# A nanobody against the helical face of a DUF3263 protein

The surface covered by this nanobody was largely helical, running from a patch of tyrosine, leucine and polar side chains to an arginine-rich C-terminal end. It belonged to a DUF3263 domain-containing protein from Actinomycetes.

Target sequence: MTTDGLSEQDLAVLAVERDGWPGPGAKERAIRERLGITPTRYYQLLNALLDDPRALEHDPVTINRLRRLRDERRERR

Starting nanobody: DVQLVESGGGLVQPGGSLRLSCAASGFTSSILSMGWFRQAPGKEREFIGAIILDFDYIFYAVSVKGRFTISRDNSKNTLYLQMNSLRPEDTAVYYCAAEELGDSSDRDEYDYWGQGTLVTVSS

Predicted structure:
């Protein structure tokens, strides 16, 4: 195992989040092209990764940034 | 127990604008997304657009991009669809839908649906 039990799909989700996107359309295309899934399925996977300690260990910068965004938005709803 | 109620439908002239509302109540867990669909007579239901709530990520079907805008009232658990530059082809019953966090086996499957609100675009 190269990644502490993270799947190739998990790693692809994190890679998409590390990349910069000029807008939501470009990100949607990348999600569909790189992972072959819909944005809703993608965000189901991302949400699970944000609570996975293995993902935090693998890419703490990305996970901590995204946790802060999620927490901020949950506070606003 | 989960309810979605659409409102704001009506008759509007081509080129006009209309704002639909979807009031949500009775949710028992985190909702991942809320979205809009429409169905014209004799046609299959068509996805319009959705918002991923935890990330404020909004995406649209190509057919309405640039003309329709999704937004949400943070304080009232209400989703909006602002429809501009309406055309007769936009005539349909518009539905609000919601998907729970916690994953179903099927992509694009929404767990809860409203009863719909009719939009008629005609001169």
């Amino acid at each position: 195992m190269t990644t502490d039990g993270l799947s190739e799909q998990d790693l692809a989700v994190l890679a998409v989040e590390r990349d910069g996107w000029p807008g939501p359309g470009a990100k949607e295309r990348a999600i569909r092209e790189r992972l072959g899934i819909t944005p809703t399925r993608y965000y189901q996977l991302l949400n699970a990764l944000l609570d996975d300690p293995r993902a935090l260990e693998h890419d703490p910068v990305t996970i901590n940034r995204l946790r802060r965004l999620r927490d901020e938005r949950r506070e606003r709803r | 127990d989960v309810q979605l109620v659409e409102s704001g439908g009506g008759l509007v002239q081509p080129g006009g604008s209309l704002r639909l509302s979807c009031a949500a109540s009775g949710f028992t867990s985190s909702i991942l997304s809320m979205g809009w669909f429409r169905q014209a007579p004799g046609k299959e239901r068509e996805f319009i657009g959705a918002i991923i709530l935890d990330f404020d990520y909004i995406f649209y079907a190509v057919s309405v991009k640039g003309r329709f805008t999704i937004s949400r009232d943070n304080s009232k658990n209400t989703l909006y669809l602002q429809m501009n530059s309406l055309r007769p082809e936009d005539t349909a019953v518009y539905y609000c839908a919601a998907e729970e966090l916690g994953d179903s086996s099927d992509r694009d499957e929404y767990d809860y649906w409203g009863q719909g609100t009719l939009v008629t675009v005609s001169s």

All structures and outcomes here were computed, and none came from an assay. Residues were numbered sequentially along each chain, not by an antibody scheme. A script chose the replacements, and each candidate was built on and compared with the best design so far, called the reference. Replacements always lay in the binder's three binding loops, CDR1, CDR2 and CDR3.

## The central helix and the arginine-rich end

The first candidate carried L32->S in CDR1, where the leucine had rested against target Y43 and Q44. It ranked worse. The serine found no lasting contact, the binder shifted, and binder Y57 left target P24. A small polar side chain probably could not fill the space the leucine had occupied.

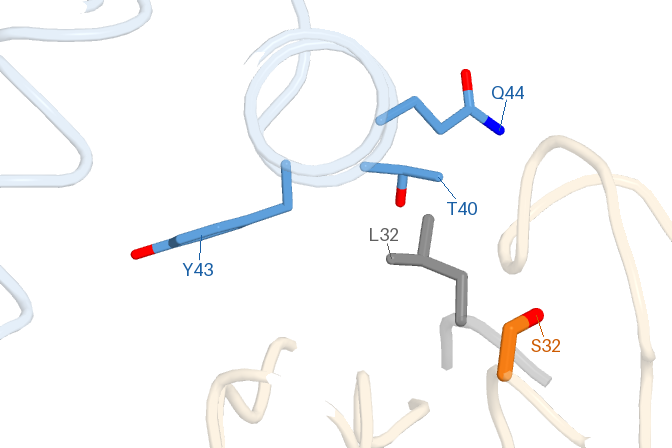
L32->S is shown with the old side chain in gray, the new one in orange, and target T40, Y43 and Q44 in blue. These views use one predicted model apiece and draw its polar contacts as dashes; only those that persist from model to model count as bonds in the text.

In L53->Q + D54->W + R107->Y, the leucine had packed against target R77, and the arginine had grazed target R41. The aspartate had lain against target R70 and R74, forming salt bridges with R74 and R77. This candidate was far less likely to bind, by the model, and could not be placed reliably. Lost charge pairing was a plausible cause, although no replacement was tested separately.

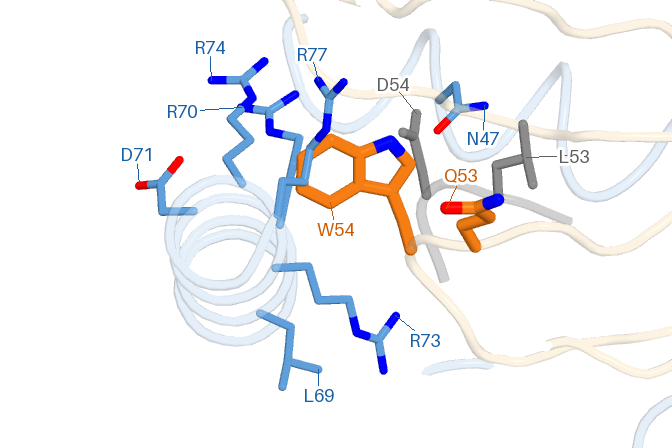
D54->W and L53->Q appear beside target R70, R73, R74 and R77.

Y57->M replaced a CDR2 tyrosine that touched target P24, P39 and Y43 and hydrogen-bonded to the P24 backbone. The ranking was essentially unchanged, and the tyrosine was retained. Methionine still packed against target P24 and Y43, suggesting that nonpolar bulk mattered more here than the hydrogen bond.

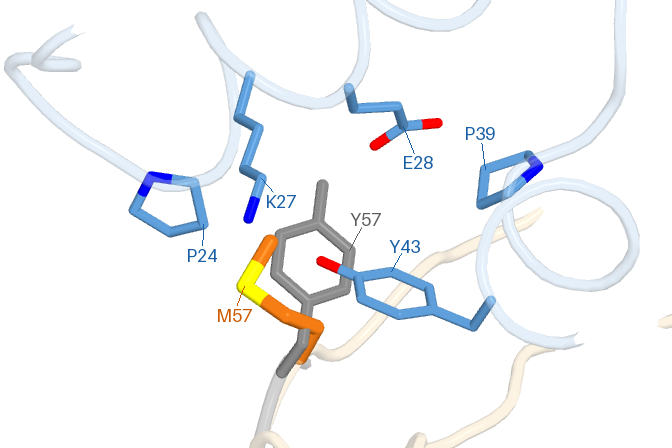
Y57->M is drawn among target P24, K27, E28, P39 and Y43.

I31->Y + I52->Y + F55->W enlarged three side chains. Binder I31 had made a backbone hydrogen bond to target R77, binder I52 had touched target T40 and Y43, and binder F55 had sat against target Y43, L46, L50 and R70. The combination was predicted to diminish binding. Both tyrosines kept the old contacts, and the tryptophan reached target L66 and hydrogen-bonded to N47. However, the binder shifted and its L32 left target Y43 and Q44, so the added bulk may have disturbed neighboring packing.

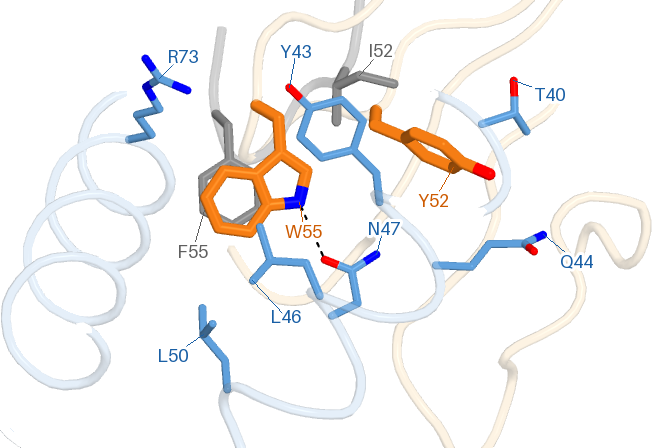
F55->W and I52->Y are shown with target T40, Y43, L46, N47 and L50.

L53->I + L101->T exchanged leucines that had leaned on target R77 and N47, respectively. The candidate ranked worse. Both new residues only brushed the target, and binder E100 and G102 lost their backbone hydrogen bonds to target Q44. Isoleucine and threonine branch close to the backbone, which may have altered the reach or shape of these loops.

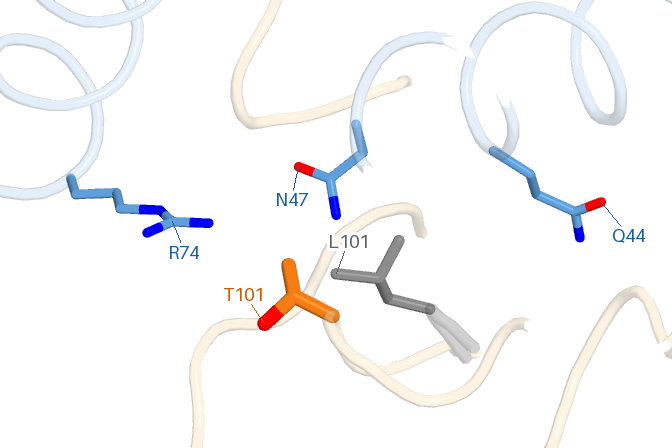
L101->T appears near target Q44, N47 and R74.

## CDR3 and the edges of the site

G102->T added a side chain to a CDR3 glycine whose backbone hydrogen-bonded to target Q44. It was expected to enhance affinity, and this candidate became the reference. The bond persisted, while binder S105 gained a backbone hydrogen bond to target R41 and binder D108 bonded to target T40. Being less flexible than glycine, threonine may have held the loop in a useful shape.

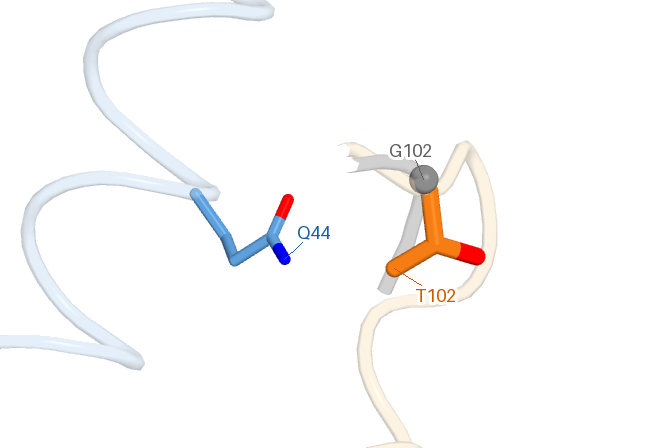
G102->T is drawn beside target Q44.

D54->E + S105->D + R107->E lengthened the acid paired with target R74 and R77, and changed two residues by target R41: the serine bonded to it through the backbone and the arginine that skimmed it. The candidate ranked far worse. No dependable pose emerged, so contacts could not explain the result. Extra negative charge was evidently no guarantee of a better ranking against this arginine-rich surface.

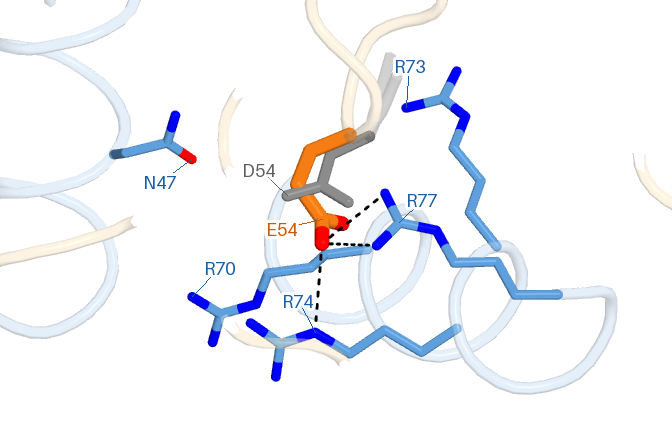
D54->E is shown with target R70, R73, R74 and R77.

E100->N altered a CDR3 glutamate with a backbone hydrogen bond to target Q44. It was predicted to diminish binding sharply. Asparagine kept that bond, but binder D108 lost its bond to target T40, and binder Y57 left target K27 and rearranged its bonding to E28. These modest changes did not clearly explain so large a drop.

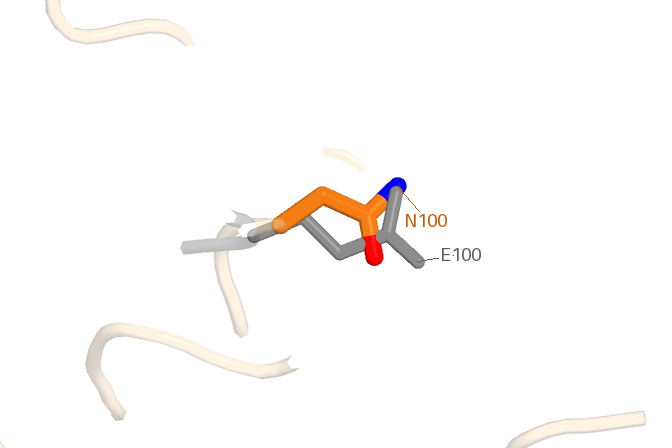
E100->N appears alone, with no target residue near enough to draw.

T28->V swapped a hydroxyl for a methyl group on a CDR1 residue that had lightly touched target R77. By the model, the candidate was less likely to bind. The valine made a backbone hydrogen bond to that arginine, so the contacts offered no reason for the decline.

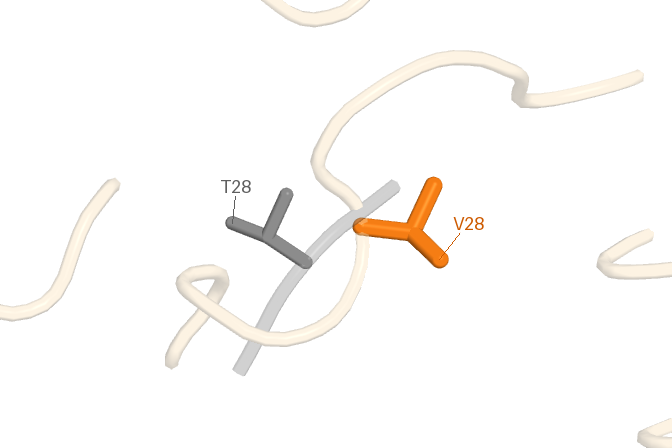
T28->V is shown without target residues, as none lay close enough.

## Around target Y43, Q44 and R77

In L32->F + E100->K + D103->T, the leucine had packed against target Y43 and Q44, the glutamate's backbone had bonded to target Q44, and the aspartate had lacked a regular partner. The candidate ranked better, and all three replacements entered the reference. Binder F32 covered target Y43, Q44 and N47, while the lysine only grazed Q44 and the threonine made no stable contact. Binder F55 also reached target N47, although binder D56 lost its salt bridge to target R73. Broader aromatic packing may have helped, but the credit could not be divided.

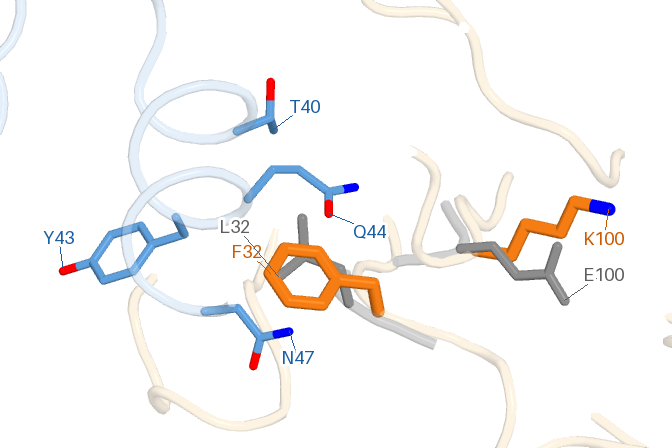
L32->F and E100->K appear with target T40, Y43, Q44 and N47.

T28->D + L53->Q + D54->Q changed three neighbors of target R77. The threonine by now bonded to it through the backbone, the leucine rested on it, and the aspartate formed salt bridges with it and target R74. The set was expected to reduce affinity greatly. Binder D28 and Q53 held no lasting contacts, Q54 made only a backbone hydrogen bond to target R73, and binder I31 released target R77. A loosened hold on the target's end was the likely reason.

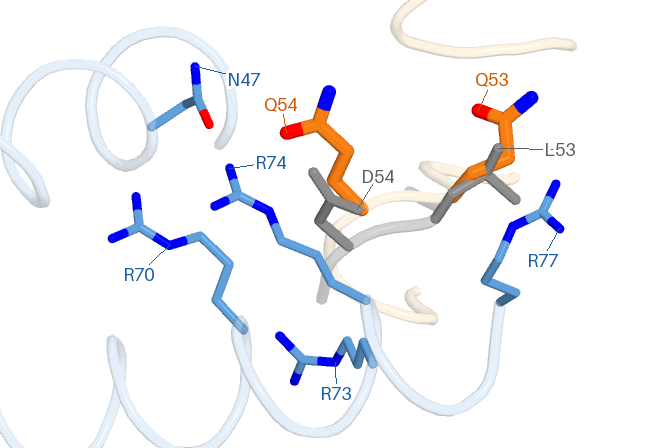
D54->Q and L53->Q are drawn beside target R70, R73, R74 and R77.

S33->A + E99->L replaced a CDR1 serine with no consistent target contact and a CDR3 glutamate hydrogen-bonded to target Q44. The pair was predicted to boost binding and was carried into the reference. Alanine likewise had no partner, and leucine merely brushed target T40 and Q44. The contacts did not explain the gain, though removing a charge beside the interface may have lowered the cost of shedding water.

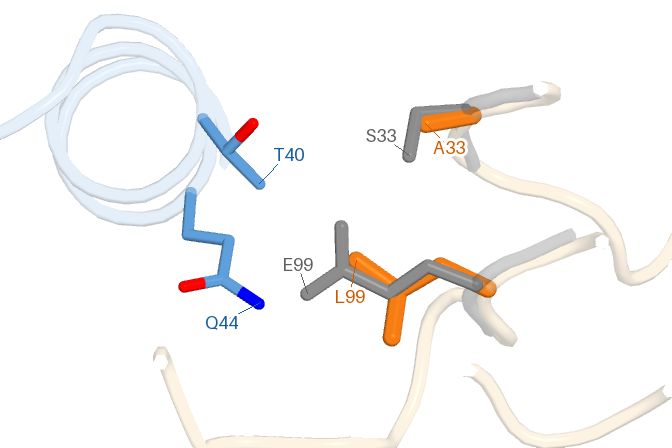
E99->L and S33->A are shown near target T40 and Q44.

F32->Y + T103->D + S105->R involved the ring lying on target Y43, Q44 and N47, a threonine whose backbone now bonded to target Q44, and a serine that skimmed the same glutamine. The candidate ranked far worse and gave no trustworthy pose. A hydroxyl on a packed ring or the new CDR3 charges could have been responsible.

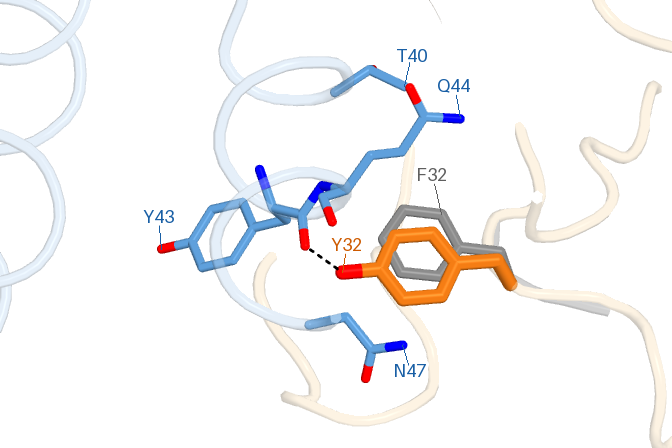
F32->Y appears with target T40, Y43, Q44 and N47.

F32->S + D54->S + S105->R changed that same ring and serine, along with the aspartate paired with target R74 and R77. The model made this candidate much less likely to bind, and its placement was uncertain. Giving up central packing and salt bridges together probably removed too much support.

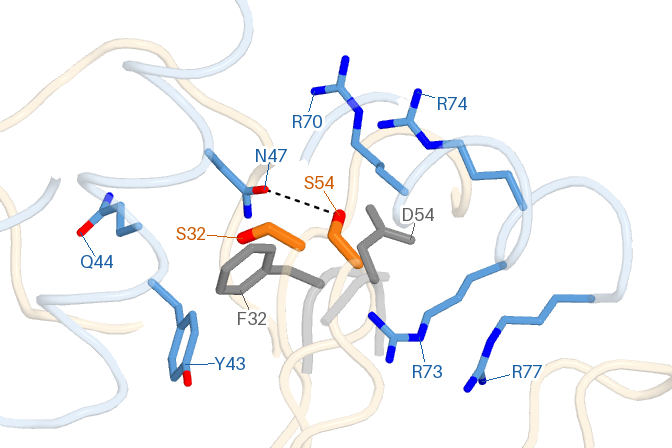
D54->S and F32->S are drawn with target Y43, Q44, N47, R74 and R77.

F32->L + T103->D restored two starting residues, replacing the ring on target Y43, Q44 and N47 and the threonine bonded to target Q44. It was expected to reduce affinity. Aspartate kept the backbone bond and leucine still touched target Y43 and Q44, but neither binder L32 nor F55 packed against target N47. This fitted a benefit from phenylalanine's broader reach, without excluding a cost from the restored charge.

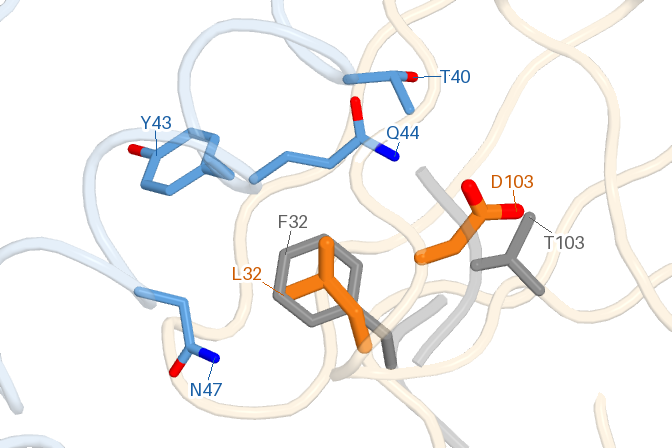
F32->L and T103->D are shown beside target T40, Y43, Q44 and N47.

F32->Y + L99->N altered the ring on target Y43, Q44 and N47 and the leucine lightly touching target T40 and Q44. The candidate ranked much worse. Tyrosine only skimmed target Y43 and N47, and asparagine had no regular partner. The binder shifted, separating its T28 from target R77 and its Y57 from target P24. Added polarity seemed poorly tolerated at one or both positions.

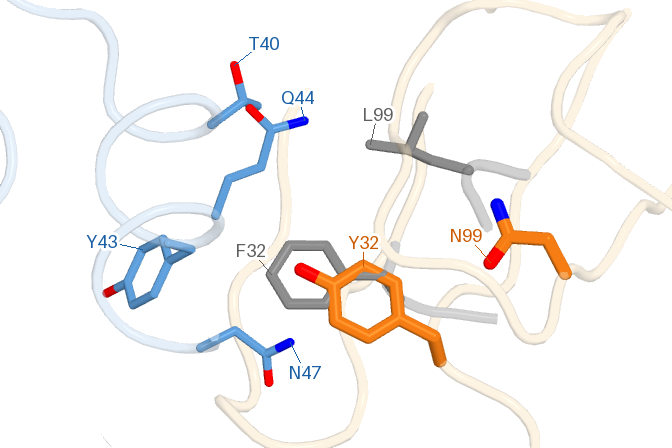
F32->Y and L99->N appear near target T40, Y43, Q44 and N47.

## The CDR3 rim and the CDR2 rings

S104->Y put a ring in place of a CDR3 serine that grazed target R41 and Q44. Predicted binding stayed about level, and the reference kept its serine. Tyrosine touched the same residues just as lightly, suggesting that this position had spare room but little to pack against.

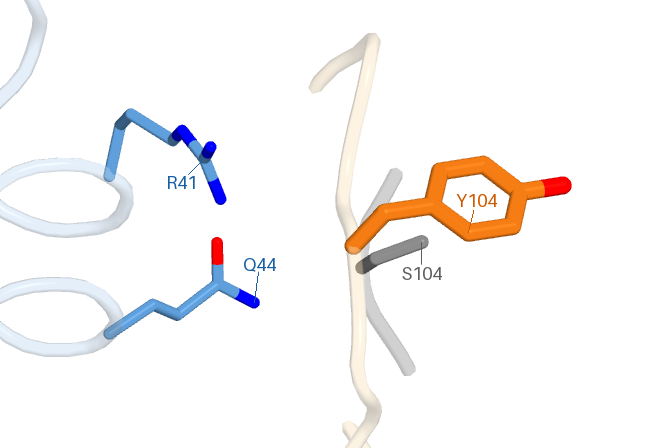
S104->Y is drawn with target R41 and Q44.

F55->I replaced the CDR2 ring seated against target Y43, L46, N47 and L50. It was predicted to diminish binding greatly, and no reliable pose was found. Because isoleucine is also hydrophobic, the patch probably needed the size and flat shape of a ring as well as its nonpolar character.

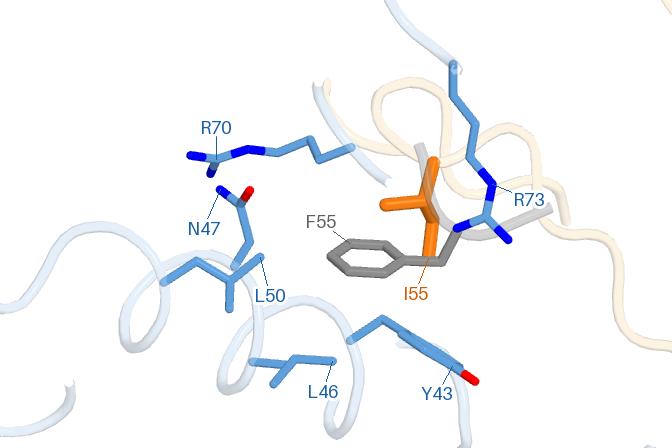
F55->I is shown among target Y43, L46, N47 and L50.

Y57->E changed the tyrosine that by now lay against target P24, K27, P39 and Y43 and hydrogen-bonded to the backbones of target P24 and E28. The candidate ranked far worse. Glutamate retained only the contact with target Y43. Given that methionine had been tolerated in an earlier reference, the likely problem was lost nonpolar packing, perhaps compounded by repulsion from target E28.

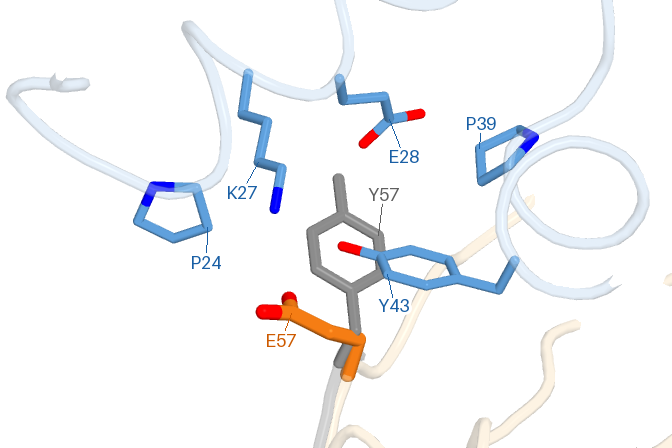
Y57->E appears beside target P24, K27, E28, P39 and Y43.

## The whole interface

The best design carried L32->F + S33->A + E99->L + E100->K + G102->T + D103->T. It ranked far better than the starting nanobody, and its interface was predicted with confidence.

Final nanobody: DVQLVESGGGLVQPGGSLRLSCAASGFTSSIFAMGWFRQAPGKEREFIGAIILDFDYIFYAVSVKGRFTISRDNSKNTLYLQMNSLRPEDTAVYYCAALKLTTSSDRDEYDYWGQGTLVTVSS

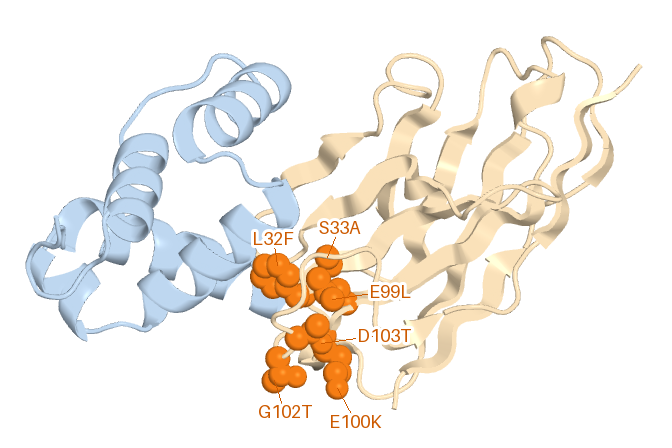
The final complex is shown with the target in pale blue, the binder in pale orange, and side chains that differ from the start as orange spheres.

The predictions favored a nonpolar core around target Y43, with phenylalanine at binder positions 32 and 55 and I52 packed alongside. Binder position 57 suited a large, uncharged side chain able to reach target P24, either tyrosine or methionine. At the arginine-rich end, the predictions favored keeping binder L53 for packing and D54 for salt bridges, although these were only ever changed in combinations. In CDR3 they favored threonine at 102, the one gain traced to a single replacement, while L99, K100 and T103 arrived in successful groups.

The binder changes to avoid, by these predictions, were serine at 32, isoleucine at 55, glutamate at 57, asparagine at 100 and valine at 28. Combinations that put tyrosine at 32 or removed the aspartate at 54 also consistently ranked far worse.